# Fitting a minibinder to an arginine–tRNA ligase

How can one small protein cover oily side chains, accommodate charged ones and pair with a loop's backbone all at once? That is the problem posed by this site on the arginine–tRNA ligase of Cupriavidus, where helices, loops and strands meet.

The target sequence, possibly a single domain of the enzyme: MASYCSRFARDFLDANLYFCSAKFTVARGGKVKAIDEAFREAESWYATAIANFAERHQIEFPLAYMEIHVKVTHQFAGRLLRLVRLYDRLFASTMFCNAAGSVSGSEREDTLRRAAKLISQIHLLCIPGNDKFAPDGSRLSTQASSAYKD

The starting binder, 91 residues long: SFQEIIQLVKLLPDLAKDGMIENLKSGVNRIEEIVEEAKDLGEFHEALQEMVKLMREAVKILKKNDPPDADKVQKVFNDLVKEVRKLLKKQ

Folding the sequences together gives this model.
Amino acid sequence: MASYCSRFARDFLDANLYFCSAKFTVARGGKVKAIDEAFREAESWYATAIANFAERHQIEFPLAYMEIHVKVTHQFAGRLLRLVRLYDRLFASTMFCNAAGSVSGSEREDTLRRAAKLISQIHLLCIPGNDKFAPDGSRLSTQASSAYKD
Amino acid sequence: SFQEIIQLVKLLPDLAKDGMIENLKSGVNRIEEIVEEAKDLGEFHEALQEMVKLMREAVKILKKNDPPDADKVQKVFNDLVKEVRKLLKKQ
């Protein structure tokens, strides 16, 4: 089961969860390492961002979450679902902080834009042709990628 | 009470722009409930009831137009927030 309360979370899950899940199961070598590094970057940033907005408001408004049935077939798919849930925590907390006056609309907007980019980067790494990587996870040129096929 | 109404009204622009419409509707419903139940609104009671009607009309337009321009929708609710704050400033 997954859930969402923002339009970004709904749209991302609808468009990309299945595609990314399929690509996670077939990813190899350097691509796996690059995806893992992108997850670690995102998870670290989200932990810091969520802590920053905690305790900066006292607004109590129970958000409704829409539920969807999903089957998690890879550990990266589970991590992706958790990141999307963290996005919705930031959506809610920055909204409450803005209403309370402790966060500007511009700061909220920048935070959510960065949060969305981190999730979208993982999707981008799943796209073929944007994924030429050495075994250590470093990005390769097309010519260098051909050398690895042998 | 006025403070609770102001606090909830301030959530509406972001709910309208970025949230699922169910939460926007829930916010308007809660504001309406407070306006109907409060005994301390005095001369502002009728004006706040009228503002709730405008909020519901805006929600109907948003449900009806697919897809709405998120920035325009947020602007409509920002303008409503400004009108409510002006109304309550006279208190």

All structures and outcomes here are computed rather than measured, with effects inferred by comparing predicted interfaces. Each trial makes one edit to the working design, the best binder so far.

## 1. Isoleucine in place of Ala16

Would isoleucine here, in the binder's first helix, make a stronger or a weaker candidate? Far weaker, the prediction suggests.

Ala16 hydrogen-bonds through its backbone to the target's Arg7, while the variant has no reliable docking position. That contact does not explain why the side chain matters. Alanine stays.

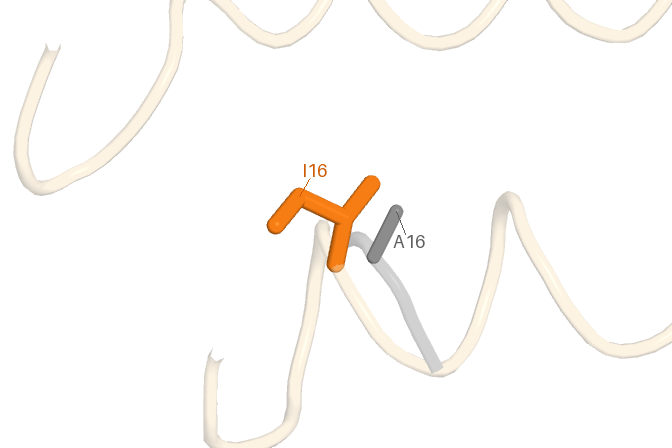
Isoleucine (orange) replaces Ala16 (gray), with no target residue, blue in these close-ups, near enough to be drawn. Each close-up shows one of several predicted models, with close polar atoms joined by dashes; the discussion ignores those that don't recur across predictions.

## 2. Phenylalanine in place of Asn23

Judge this edit to the second helix: does predicted binding drop? Yes, steeply.

Asn23 rests against the target's Leu63 and Ala64 and hydrogen-bonds to the Ala64 backbone. With phenylalanine, no convincing complex emerges. Its ring cannot supply that bond, which is a likely cause. Asparagine is retained.

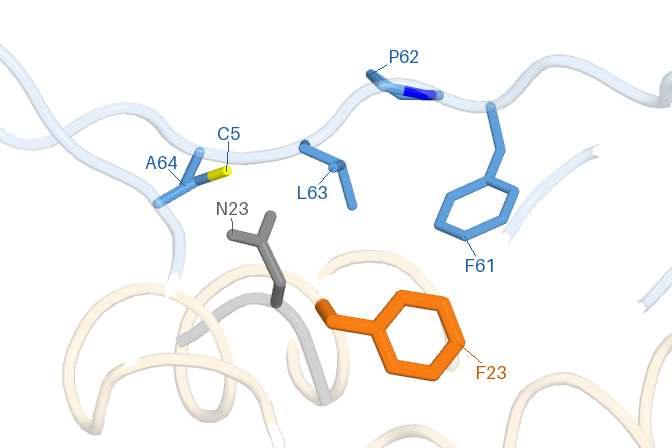
Phenylalanine in place of Asn23, with the target's Cys5 and Phe61 through Ala64.

## 3. Valine in place of Gly27

What is the verdict on valine at this second-helix position? Favourable: modelled binding improves.

Gly27 only grazes the target's Phe61, whereas valine packs against it. The binder's Ser26 and Arg30 now meet Phe61 too, and its Met20 reaches the target's Met66. A compact hydrocarbon side chain probably fills a gap beside the aromatic ring. Val27 joins the working design.

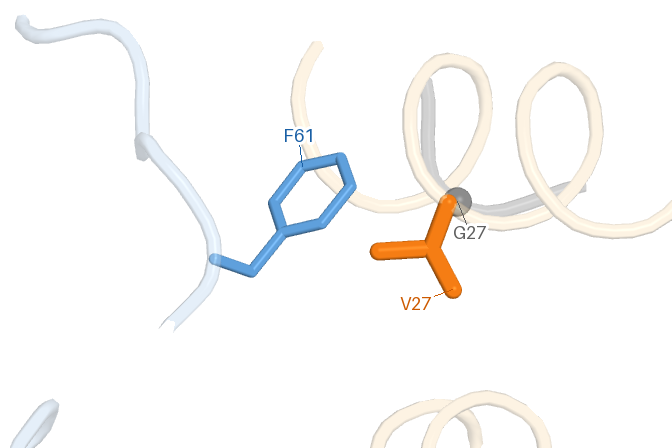
Valine in place of Gly27, with the target's Phe61.

## 4. Glycine in place of Asp14

Does glycine at this first-helix position raise predicted binding? It doesn't; it lowers it.

Asp14 lies against the target's Met95 and Arg108, forming a salt bridge with the latter. Glycine merely brushes the target's Phe91 and Arg108. The binder's Asp18 picks up a salt bridge to Arg108, but this apparently cannot make up for the missing side chain. Glycine may also loosen the helix. Asp14 remains.

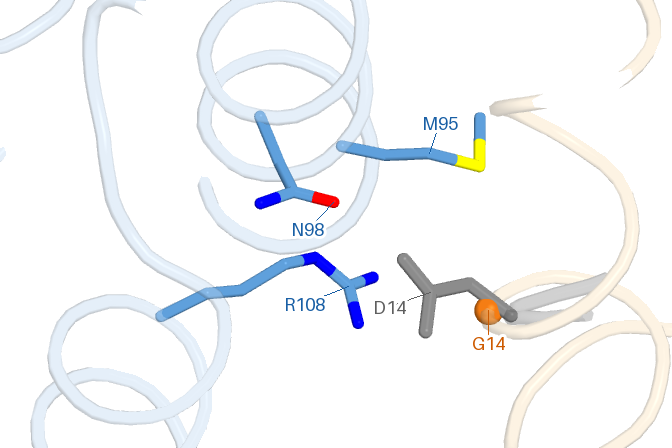
Glycine in place of Asp14, with the target's Met95, Asn98 and Arg108.

## 5. Tryptophan in place of Val27

Is the tryptophan variant expected to bind more strongly or more weakly? Much more weakly, it seems.

Tryptophan keeps valine's contact with the target's Phe61, reaches Leu63 and hydrogen-bonds to the Pro62 backbone. However, the binder's Ser26 loses Phe61, and its Met20 loses the target's Met66. The large ring may prop the surfaces apart, costing more than it adds. Valine stays.

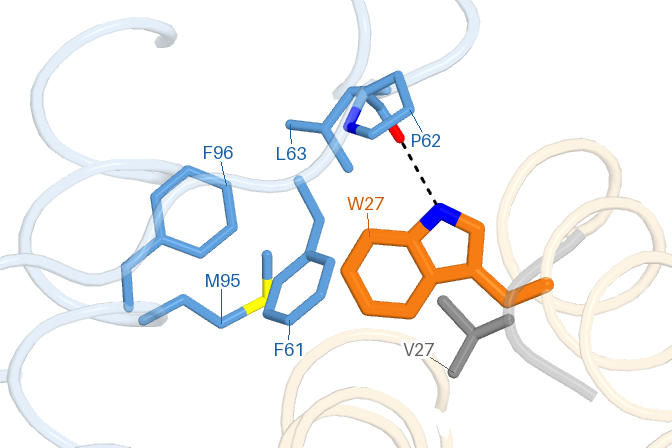
Tryptophan in place of Val27, with the target's Phe61, Pro62, Leu63, Met95 and Phe96.

## 6. Proline in place of Met20

Consider proline in the loop between the binder's first two helices: does computed binding fall? Yes, and by a lot.

Met20 touches the target's Tyr4, Cys5, Arg7, Arg10 and Met66, and pairs backbone to backbone with Cys5. Proline contacts only Cys5 and Ser6. It lacks both methionine's reach and a backbone NH, and either loss could matter. A new salt bridge from the binder's Lys17 to the target's Glu109 does not rescue the edit, which is discarded.

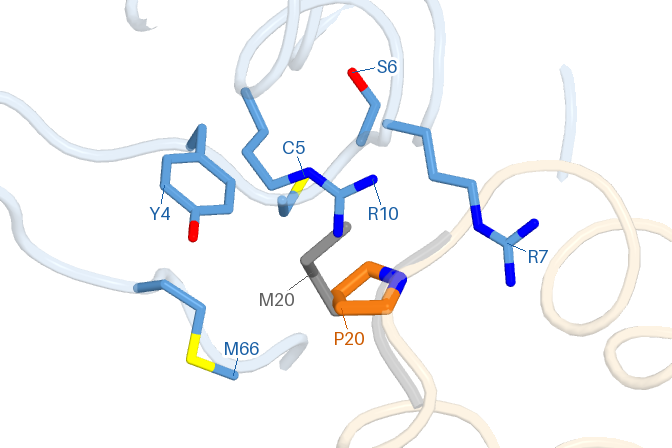
Proline in place of Met20, with the target's Tyr4 through Arg7, Arg10 and Met66.

## 7. Arginine in place of Lys10

How does this first-helix edit fare? It is neutral, with predicted binding about unchanged.

The binder's Lys10 sits against the target's Ala99. Arginine does likewise and adds a hydrogen bond to that residue's backbone. Both are long and positively charged, and the extra bond may gain little over bonding to water. The working design keeps lysine.

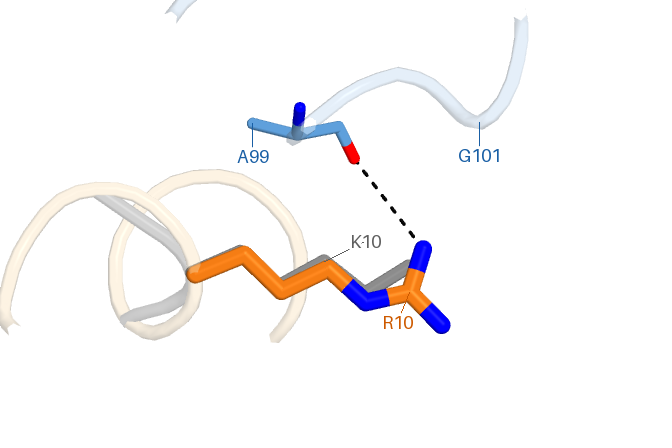
Arginine in place of the binder's Lys10, with the target's Ala99 and Gly101.

## 8. Lysine in place of Glu22

Say whether this charge reversal in the second helix raises modelled binding. It doesn't; the prediction is essentially flat.

Glu22 contacts the target's Met66, and lysine contacts both Met66 and Ala64. Elsewhere, the binder's Lys10 gains a hydrogen bond to the target's Ala99 backbone. Neither residue at position 22 forms a salt bridge with the target, which may be why the sign of the charge matters little. Glutamate stays.

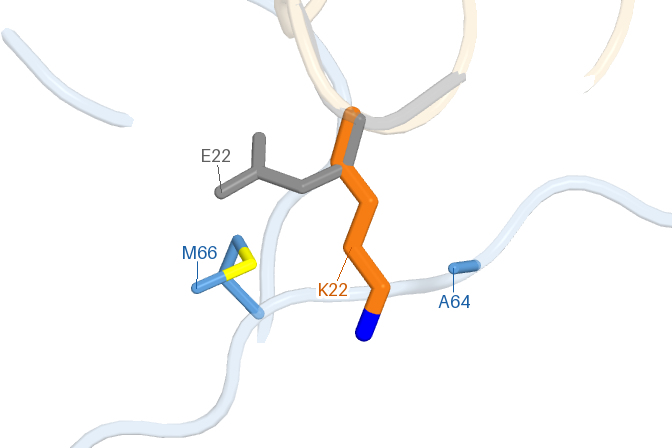
Lysine in place of Glu22, with the target's Ala64 and Met66.

## 9. Aspartate in place of Leu11

Would aspartate at this first-helix position make a stronger or a weaker candidate? Far weaker, by the prediction.

Leu11 nestles against the target's Met95, Phe96 and Ala99, whereas the variant cannot be placed with any confidence. Aspartate would have to shed water to enter this nonpolar patch, with no opposite charge to compensate, which plausibly explains the loss. Leucine is kept.

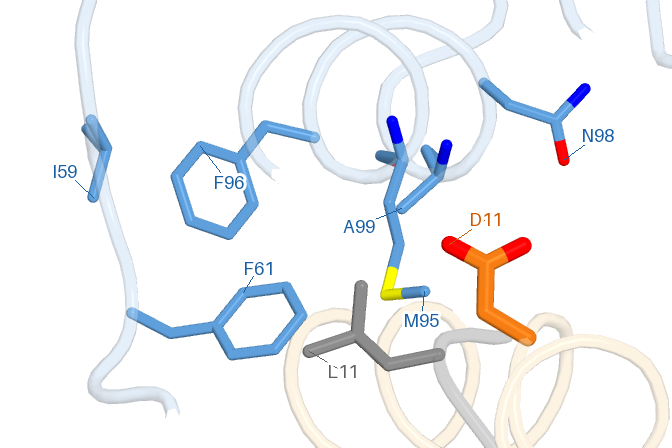
Aspartate in place of Leu11, with the target's Ile59, Phe61, Met95, Phe96, Asn98 and Ala99.

## 10. Alanine in place of Asn23

Judge the alanine variant: does expected binding drop? Yes, it drops sharply.

Asparagine's contacts with the target's Leu63 and Ala64 again give way to an uncertain docking position. Since small and large nonpolar replacements both fare badly, crowding alone is an unlikely explanation. Both lack the amide that bonds to the Ala64 backbone, pointing to that group as the important feature. Asn23 stays.

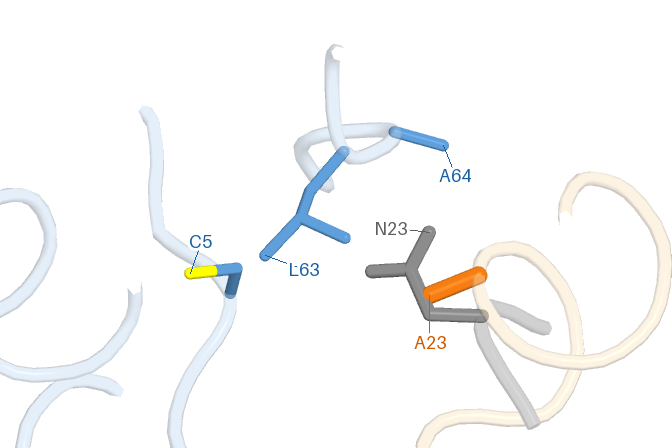
Alanine in place of Asn23, with the target's Cys5, Leu63 and Ala64.

## 11. Valine in place of Ala16

What is the verdict on valine here? Neutral: computed binding hardly moves.

In the current working design, Ala16 only skims the target's Arg7, while valine makes a backbone hydrogen bond to it. The binder's Leu11 gains the target's Ile59, but its Met20 loses the backbone pairing with the target's Cys5. These shifts may cancel. They do not explain why the similar isoleucine, tried before Val27 was present, fares so differently. Alanine remains.

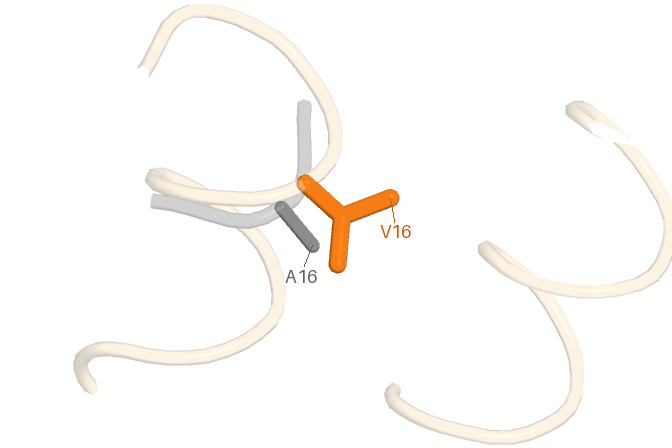
Valine in place of Ala16, with no target residue near enough to be drawn.

## 12. Methionine in place of Arg30

Does this second-helix edit raise predicted binding? It doesn't; binding stays roughly level.

Both side chains lean on the target's Phe61, and with methionine the binder's Leu11 also touches the target's Ile59. A long, flexible chain seems sufficient here, charged or not. Arg30 is retained.

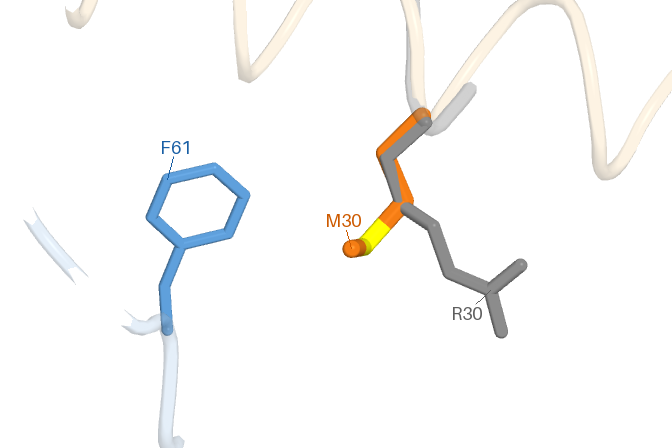
Methionine in place of Arg30, with the target's Phe61.

## 13. Glutamate in place of Gly19

Is this loop variant a stronger or a weaker candidate? Much weaker, according to the modelling.

Gly19 hydrogen-bonds through its backbone to the target's Arg7. Although glutamate could in principle attract that arginine, no dependable binding arrangement appears. The loop may need glycine's small size or its unusual backbone freedom. Glycine stays.

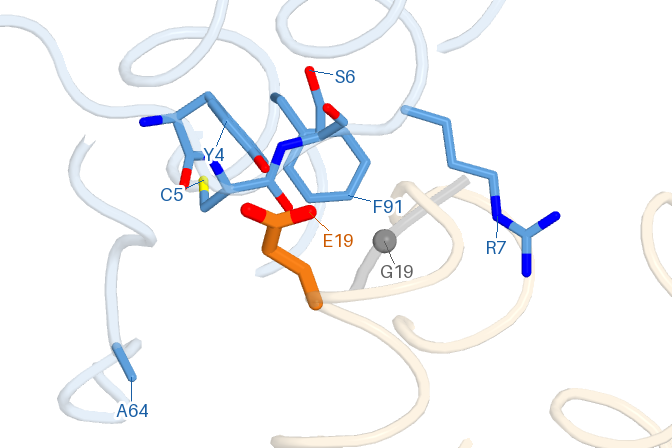
Glutamate in place of Gly19, laid onto the working design's pose, with the target's Tyr4 through Arg7, Ala64 and Phe91.

## 14. Asparagine in place of Asp14

Weigh up asparagine here: does predicted binding decline? No, it holds about steady.

Asparagine preserves the packing against the target's Met95 and Arg108, and trades the salt bridge for hydrogen bonds to Asn98 and Arg108. The binder's Asp18 bridges to Arg108, while its Met20 loses the target's Met66. Taken with the glycine result, this suggests that packing and polar contact matter more at position 14 than charge. The working design keeps aspartate.

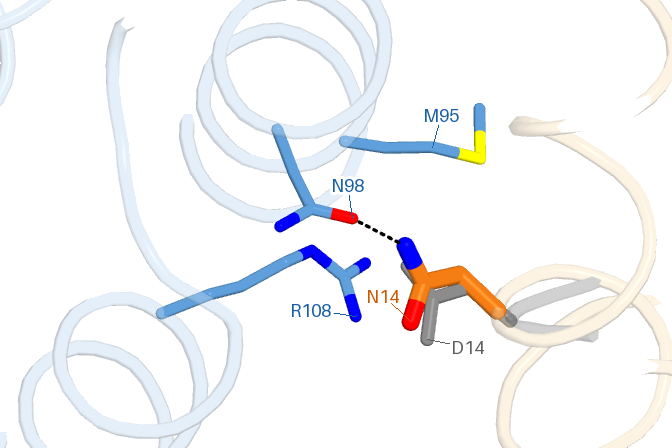
Asparagine in place of Asp14, with the target's Met95, Asn98 and Arg108.

## 15. Tryptophan in place of Gln7

What is the verdict on tryptophan at this first-helix position? Favourable, with stronger predicted binding.

Gln7 contacts only the target's Ile59. Tryptophan spreads across Ile59, Glu60, Phe61, Phe96, Ala99 and Ala100, and hydrogen-bonds to the Phe96 backbone. The binder's Lys10 also gains a bond to the Ala99 backbone. The indole probably suits this spot because it covers a broad, mostly nonpolar surface while offering an NH donor. Trp7 is carried forward.

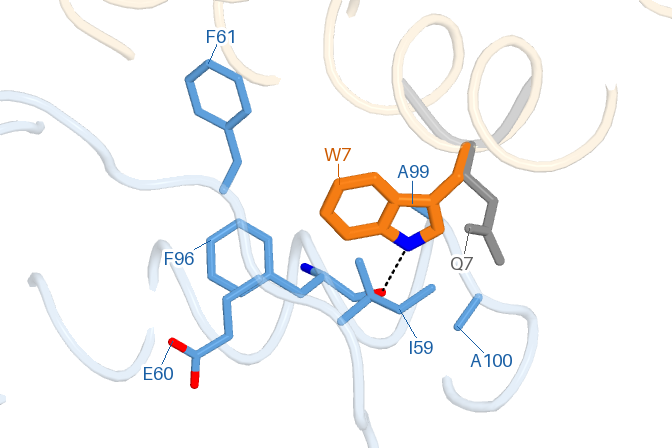
Tryptophan in place of Gln7, with the target's Ile59, Glu60, Phe61, Phe96, Ala99 and Ala100.

## The resulting design

The best design overall has valine in place of Gly27 and tryptophan in place of Gln7. It is predicted to bind far better than the starting binder, through a confidently modelled interface.

Its sequence: SFQEIIWLVKLLPDLAKDGMIENLKSVVNRIEEIVEEAKDLGEFHEALQEMVKLMREAVKILKKNDPPDADKVQKVFNDLVKEVRKLLKKQ

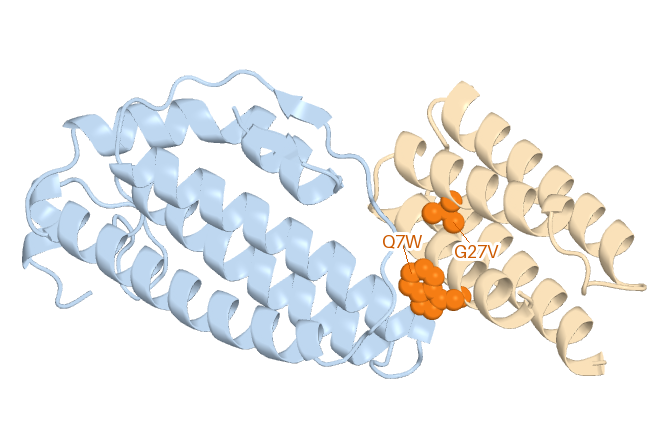
The final complex, with the target pale blue, the binder pale orange, and the binder's Trp7 and Val27 side chains as orange spheres.

## What this target wants

The predictions favour hydrophobic cover around the target's Phe61, Met95 and Phe96, sized to each spot: a broad aromatic at binder position 7, leucine at 11 and a compact side chain such as valine at 27. The binder's Leu8 and Leu15 also lie on this patch, though neither is tested.

They also favour keeping the binder's Gly19 and Met20 against the target's Cys5–Arg7 loop, and its Asn23 bonded to the target's Ala64 backbone. Binder position 14 is best served by a short polar side chain facing the target's Arg108, while positions 10, 22 and 30 each tolerate the long side chain tried.

On this computed evidence, avoid a negative charge at 11, glycine at 14, isoleucine at 16, glutamate at 19, proline at 20, loss of the amide at 23 and a bulky ring at 27.